Changes to a minibinder against a Blautia nucleotidyltransferase domain

The target is a nucleotidyltransferase domain-containing protein from Blautia.

Target sequence: MSKLMQDLIEEYVEAIKKIYGSHVRQIILYGSYARGDFRPDSDVDIMILVDMSDLELKAYAQQLSYMTYDFNMDNDLDIKPIAKSEEMESLF

Starting binder: SGQIILILPPEIKDPNLKDYFRAGLKELSKNDKILKRILENTIISQDGNKIFFDPQDPKIEYTEDDEMAFVKLIAKVGSDVRKELLQ

The predicted pose of the binder on its target:
Amino acid sequence: MSKLMQDLIEEYVEAIKKIYGSHVRQIILYGSYARGDFRPDSDVDIMILVDMSDLELKAYAQQLSYMTYDFNMDNDLDIKPIAKSEEMESLF
Amino acid sequence: SGQIILILPPEIKDPNLKDYFRAGLKELSKNDKILKRILENTIISQDGNKIFFDPQDPKIEYTEDDEMAFVKLIAKVGSDVRKELLQ
């Protein structure tokens, strides 16, 4: 991952922390961009694990979507976040 | 190079975090040859807050499903380690 892209991902992570605050438990970057051969407009898959129920998570969905849309437009990125409850046993 | 990056905010300040995380990943991947190979090519930062998968051997093969399985494994271990350290 280039230093420029690394700085952009860190900026996005700070924006996530502003939305969810102390509820953030893990942020996992994965997928094809993490494999290193992508242009700046490539998909960036991010999983956000928070310490709230799925019902409580719905209250943040619009704010996350709106922030992500603006961030993607400003930086020519295609970040695809998935926010999930960390304690969601149905993941498996 | 491929990378799976884990970020654990708030930062856990336990000197054993790296060892707890590696042990948890090793235990949960012990019966899966592909996940064991992924773990063998995984570097955990000294403070345990970042996990990197960087395969230098082109013979290491994994699918998107294998990657997602490892991501879910990381998520589970992260939850378990945090519960052990912050209770």

Every structure and outcome here is a computed prediction, and none has been measured in a laboratory.

The first variant changes the binder by Ser1Asp + Gln46Arg. Ser1 grazes target Ala34, Arg35 and Gly36, while Gln46, in the second strand, has no lasting contact. The predicted hold is neither tighter nor looser. Asp1 only brushes the target and Arg46 stays clear, probably leaving the new charges little to act on. The starting binder remains the template, the design on which changes are made until a variant improves on it.

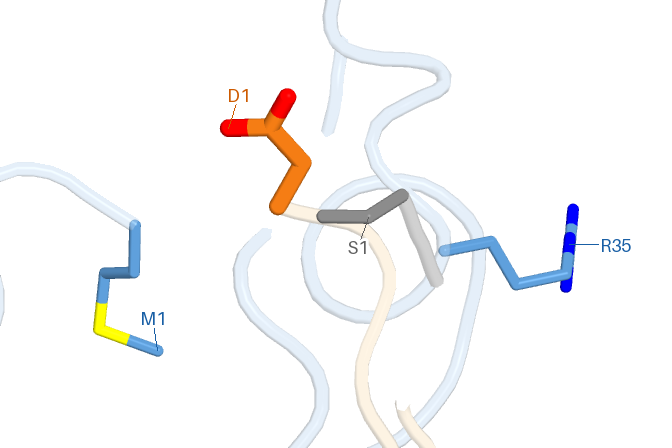
Ser1Asp near target Met1 and Arg35, with the old side chain gray, the new one orange and target residues blue. Dashes in these pictures mark polar contacts in a single prediction; the description keeps to bonds found in a majority of the models.

Glu67Asn + Arg82Trp alters the binder's third helix. Glu67 forms a salt bridge with target Arg35, and Arg82 with target Glu86; they also hydrogen-bond to the target backbone at Gly31 and Arg25, respectively. Predicted affinity is severely compromised. No reliable bound structure emerges. Neither replacement can form a salt bridge, but their separate costs are unknown.

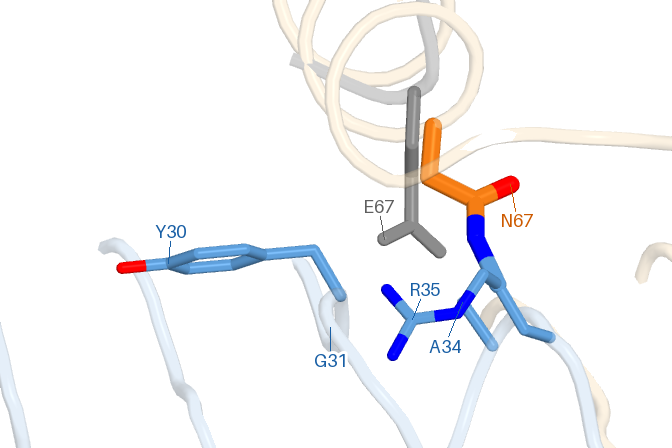
Glu67Asn with target Tyr30, Gly31, Ala34 and Arg35.

Next comes Leu6Ser + Leu8Glu + Ala75Gln + Arg82Gln. Binder Leu6, in the first strand, lies against target Gln26 and Ile28. The same glutamine touches binder Leu8 and hydrogen-bonds to the backbone of binder Ala75, while Arg82 pairs with target Glu86. Relative to the template, this variant is expected to bind far worse. Its placement is uncertain, perhaps because polar side chains replace nonpolar packing.

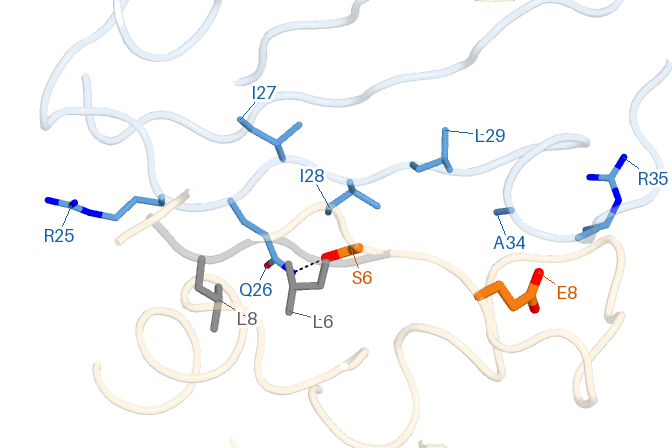
Leu6Ser + Leu8Glu beside target residues Arg25 to Leu29.

In Ile4Thr + Met68Trp + Val71Trp + Ser79Tyr, a lightly touching strand residue changes along with part of the third helix. There Met68 meets target Tyr30, Val71 meets target Ile28, Tyr30 and Met47, and Ser79 meets target Glu86. The changes push predicted binding sharply downward. No dependable pose is found, and the large rings may crowd the helix off the target.

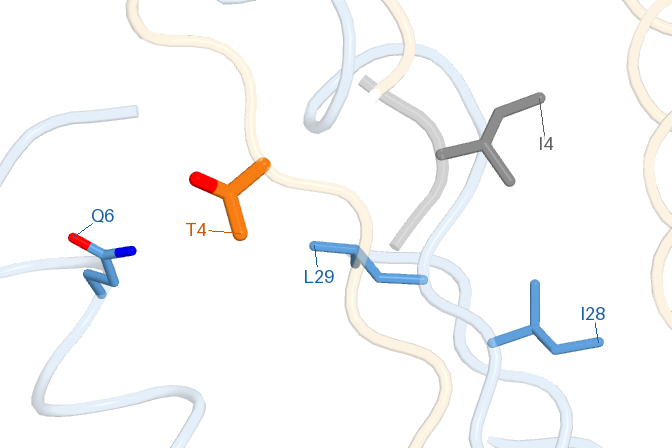
Ile4Thr laid onto the template's pose, with target Gln6, Ile28 and Leu29.

Ser79Glu + Lys83Trp lies toward the end of that helix, where Ser79 touches target Glu86 and Lys83 has no steady partner. The prediction classes it as strongly affinity-reducing. The complex is unresolved, although repulsion between the new glutamate and target Glu86 is a plausible contributor.

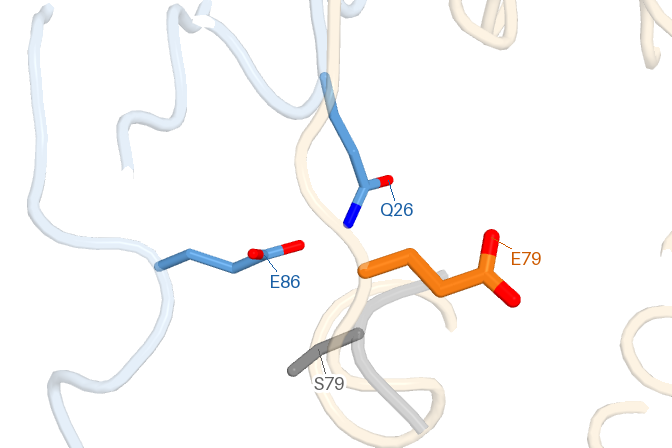
Ser79Glu laid onto the template's pose, with target Gln26 and Glu86.

Ser1Gly + Glu67Ala trims the binder's lightly touching first residue and the glutamate that engages target Gly31 and Arg35. The modelled hold is about the same. The binder shifts: Ala67 meets target Tyr30, Ile7 packs against target Ile27, and Leu8 and Leu17 reach target Phe92, while Met68 and Val71 lose packing. The salt bridge at position 67 thus appears dispensable, possibly because new contacts compensate. The template is unchanged.

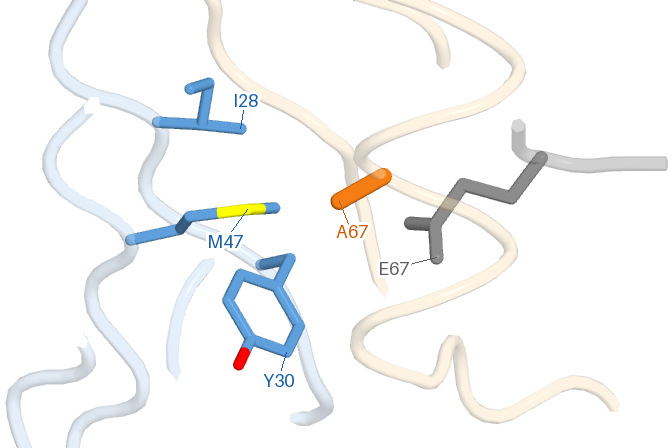
Glu67Ala with target Ile28, Tyr30 and Met47, the old binder laid onto the new pose.

Ser1Trp + Pro10Gln + Glu64Asp + Lys83Ile concerns the binder's periphery. Ser1 and Glu64 graze target Arg35, Pro10 grazes target Val24 and Arg25, and Lys83 is free of the target. Computed affinity is greatly compromised. No clear pose results, and the faint original contacts do not explain why.

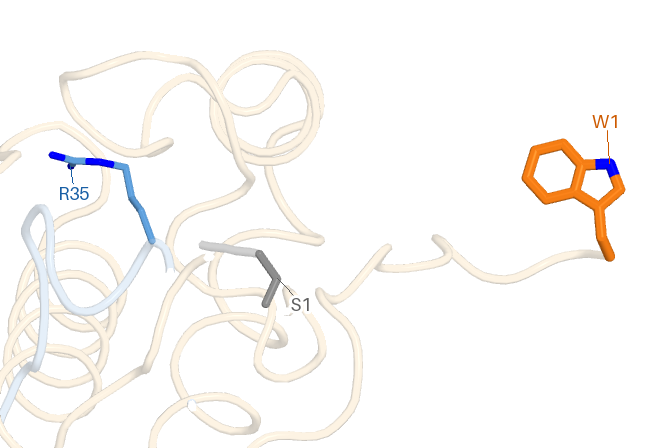
Ser1Trp laid onto the template's pose, with target Arg35.

Pro10Tyr + Ile74Asn replaces the same loop proline and a third-helix residue that skims target Gln26 and Ile28. Against the template, it is predicted to bind far worse. The binder cannot be placed with confidence. Losing a rigid proline or a hydrophobic helix residue may disturb its own shape.

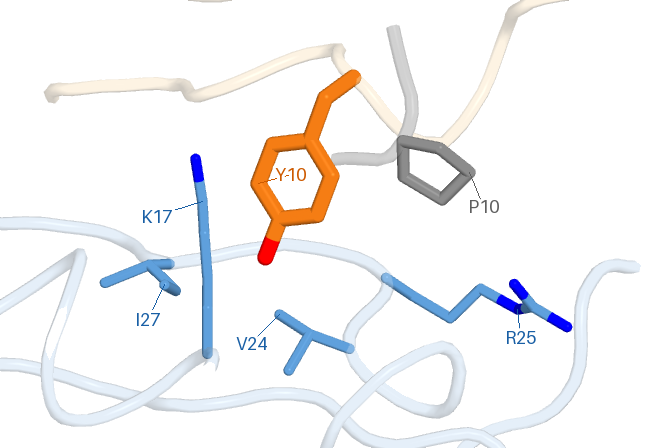
Pro10Tyr with target Lys17, Val24, Arg25 and Ile27.

Leu8Asn + Pro9Gln changes the loop after the first strand, where Leu8 rests on target Gln26 and Pro9 on target Val24. The pair pushes predicted binding sharply upward. Asn8 only grazes target Arg25, but Gln9 packs against target Lys17, Val24 and Arg25, hydrogen-bonds to that lysine, and pairs backbone to backbone with that arginine. Elsewhere, binder Ile4 gains target Tyr30 and Ala75 gains target Leu49, while Lys72 leaves target Phe92. Glutamine has the backbone NH that proline lacks and may extend the strand pairing, though neither change is tested alone. This variant becomes the template.

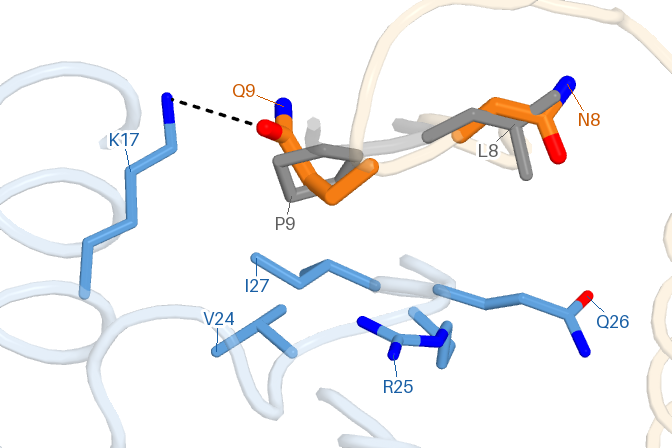
Leu8Asn + Pro9Gln with target Lys17 and Val24 to Ile27.

Leu6Ile + Asn8Phe + Gln9Pro + Glu67Ile revisits that loop, along with Leu6, which rests on target Ile28, and Glu67, which engages target Gly31 and Arg35. The set is predicted to be affinity-reducing. Ile6 and Phe8 pack against target Gln26 and Pro9 against target Arg25, but the hydrogen bonds of Gln9 vanish and Ile67 finds no partner. The added packing may not repay the lost polar contacts.

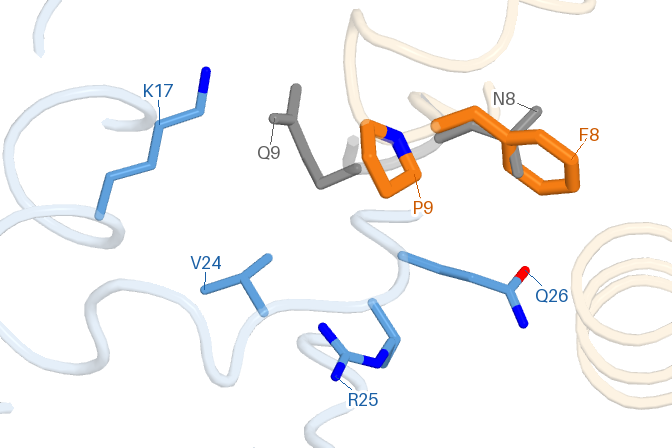
Asn8Phe + Gln9Pro with target Lys17, Val24, Arg25 and Gln26.

Leu6Lys + Asn8Leu + Gln9Pro + Ala23Glu again changes the leucine on target Ile28 and the loop beside target Arg25, adding a first-helix position with no steady contact. The predicted hold is much looser. No trustworthy complex is obtained. A charged lysine would suit the target isoleucine poorly, but its share of the loss is unknown.

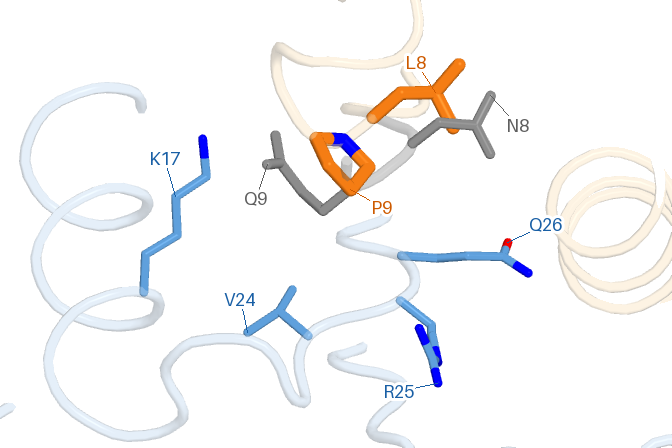
Asn8Leu + Gln9Pro with target Lys17, Val24, Arg25 and Gln26.

Ile5Phe + Leu6Phe + Lys50His + Glu67Asn follows. Ile5 pairs its backbone with target Leu29 and packs against it, Leu6 covers target Ile28, and Lys50 and Glu67 form salt bridges with target Glu10 and Arg35, respectively. Modelled affinity is badly compromised. The pose is indeterminate; bulky rings on the strand, lost charge pairs, or both could be responsible.

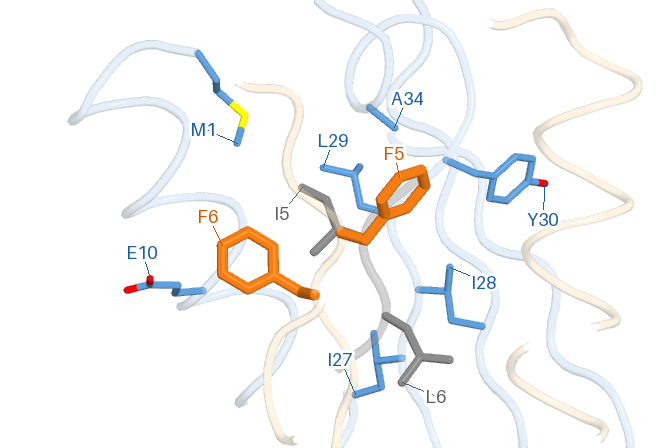
Ile5Phe + Leu6Phe with target Glu10 and Ile27 to Tyr30.

The next variant is Ile7Asp + Gln9Asn + Leu73Lys + Ala75Ser. Ile7 and Gln9 pair with the target backbone at Ile27 and Arg25, while the helix residues Leu73 and Ala75 touch target Phe92 and Leu49. It is expected to bind far worse than the template. No settled arrangement appears, possibly because charged and polar groups now occupy hydrophobic sites.

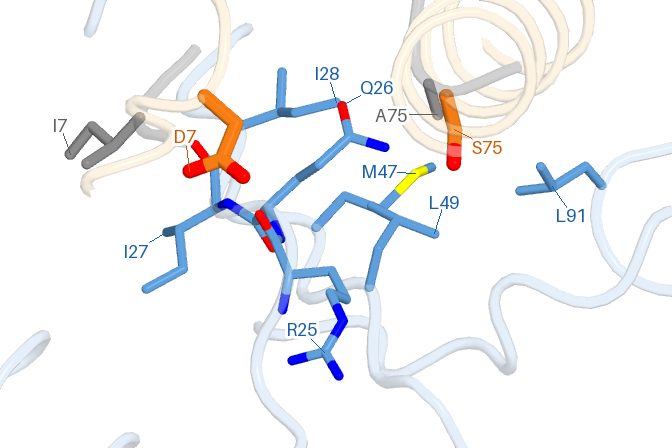
Ile7Asp + Ala75Ser laid onto the template's pose, with target Gln26, Ile27, Ile28 and Leu49.

Ile5Lys + Leu6Val + Met68Val + Ala75Lys changes both strand and helix. Ile5 and Leu6 lie on target Leu29 and Ile28, Met68 on target Tyr30 and Met47, and Ala75 on target Leu49. This drives computed binding steeply downward. New contacts cannot be assigned, but burying lysines against leucines is likely to be costly.

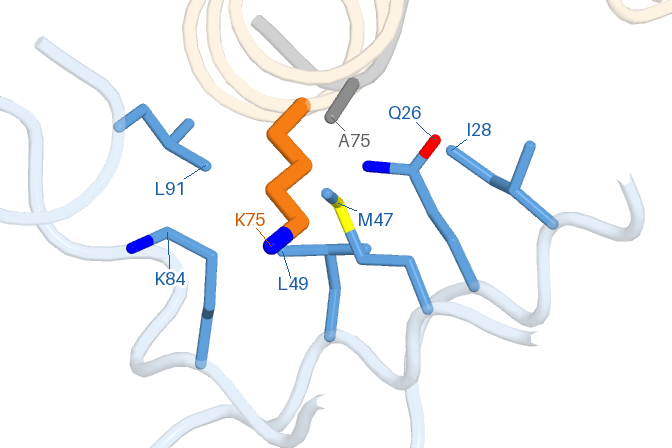
Ala75Lys laid onto the template's pose, with target Gln26, Ile28, Met47 and Leu49.

In Ile4Phe + Gln9Pro + Gly78Ala + Asp80Glu, the original Ile4 touches target Tyr30, Gln9 bonds to target Lys17 and Arg25, and Gly78 and Asp80 skim target Gln26 and Met88. The prediction marks it as strongly affinity-reducing. Phe4 keeps its partner, but Pro9 has no steady contact. Ala78 presses on target Gln26, which loses its hydrogen bond to binder Ala75. The added methyl group may intrude there, and the disengaged loop may also contribute.

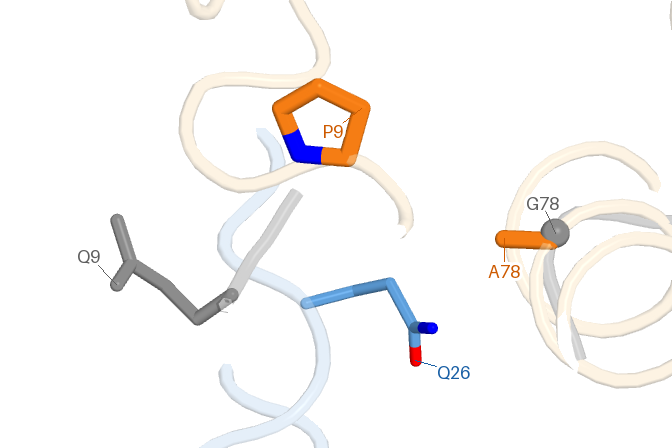
Gln9Pro + Gly78Ala with target Gln26, the old binder laid onto the new pose.

Asn8Leu + Gln9Pro + Gln56Glu + Tyr62Phe restores the starting residues in the loop beside target Lys17 and Arg25, and alters two loop positions with no steady target contact. The predicted hold is tighter. Leu6 and Leu8 pack against target Gln26, Pro9 against target Arg25, and Ile7 against target Leu29, so the hydrogen bonds of Gln9 appear not to be essential. Glu56 and Phe62 remain off the interface, and their contacts offer no explanation; an effect through the binder's fold is possible. This variant becomes the template.

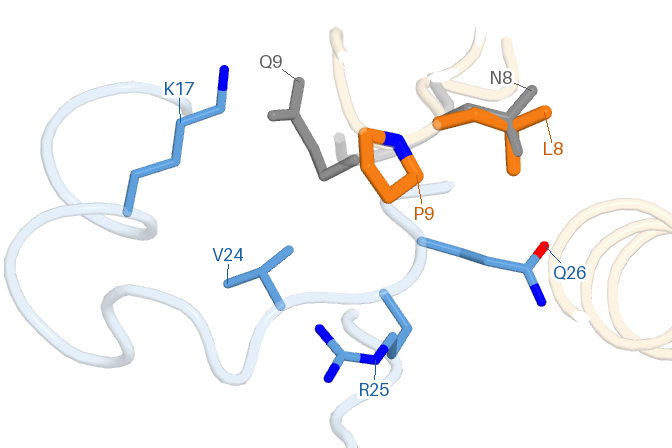
Asn8Leu + Gln9Pro beside target Lys17 and Val24 to Gln26.

Gly2Trp + Ile4Leu + Lys72Trp + Arg82Phe changes both ends of the binder. Gly2 grazes target Arg35, Ile4 target Tyr30, and Lys72 target Leu91 and Phe92, while Arg82 pairs with target Glu86. Predicted affinity is compromised. Trp2 and Leu4 pack against target Arg35 and Tyr30, and Trp72 against target Met47, Leu49, Lys84 and Leu91. Phe82 stays on target Arg25 but cannot form the salt bridge, a loss that may outweigh the extra packing. The template is retained.

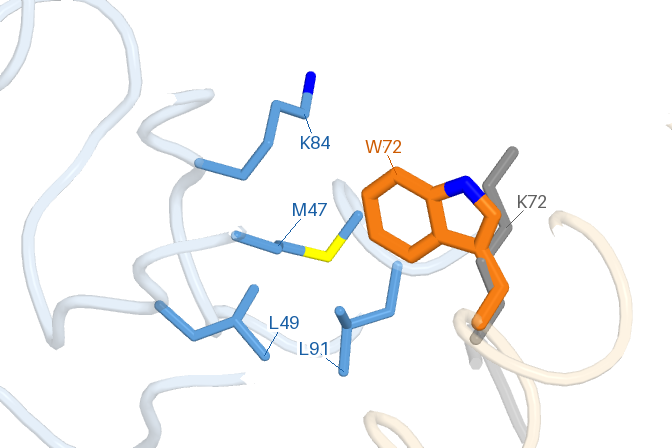
Lys72Trp with target Met47, Leu49, Lys84 and Leu91.

The best design is therefore the one produced by Asn8Leu + Gln9Pro + Gln56Glu + Tyr62Phe. It differs from the start only by Gln56Glu + Tyr62Phe, yet is predicted to bind far better, with a confidently modelled interface.

Final binder: SGQIILILPPEIKDPNLKDYFRAGLKELSKNDKILKRILENTIISQDGNKIFFDPEDPKIEFTEDDEMAFVKLIAKVGSDVRKELLQ

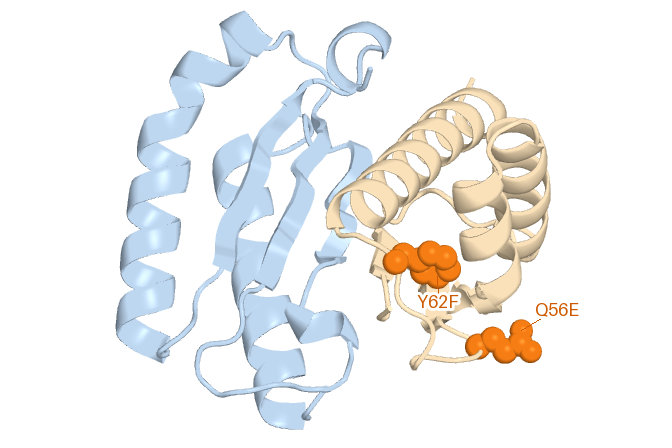
The final complex, with the target pale blue, the binder pale orange and side chains that differ from the start as orange spheres.

The predictions favor a binder whose backbone pairs with target Ala34, Leu29 and Ile27 through positions 3, 5 and 7, with aliphatic side chains at 5 to 7. The following loop works as either Leu8 with Pro9 or Asn8 with Gln9. On the third helix, they favor moderately sized hydrophobic residues at 68 and 71 against target Tyr30 and Met47, small residues at 75, 78 and 79, and Lys76 against target Met88 and Phe92. Binder Arg82, Lys50 and Glu67 complement target Glu86, Glu10 and Arg35, although alanine is tolerated at 67. Away from the interface, binder Glu56 and Phe62 are favored as a pair.

The predictions disfavor variants that put charges on the hydrophobic contacts, crowd the strand or helix face with large rings, set an acid beside target Glu86, or replace binder Arg82. Each of these warnings rests on changes made in combination, so none fixes the cost of a single residue.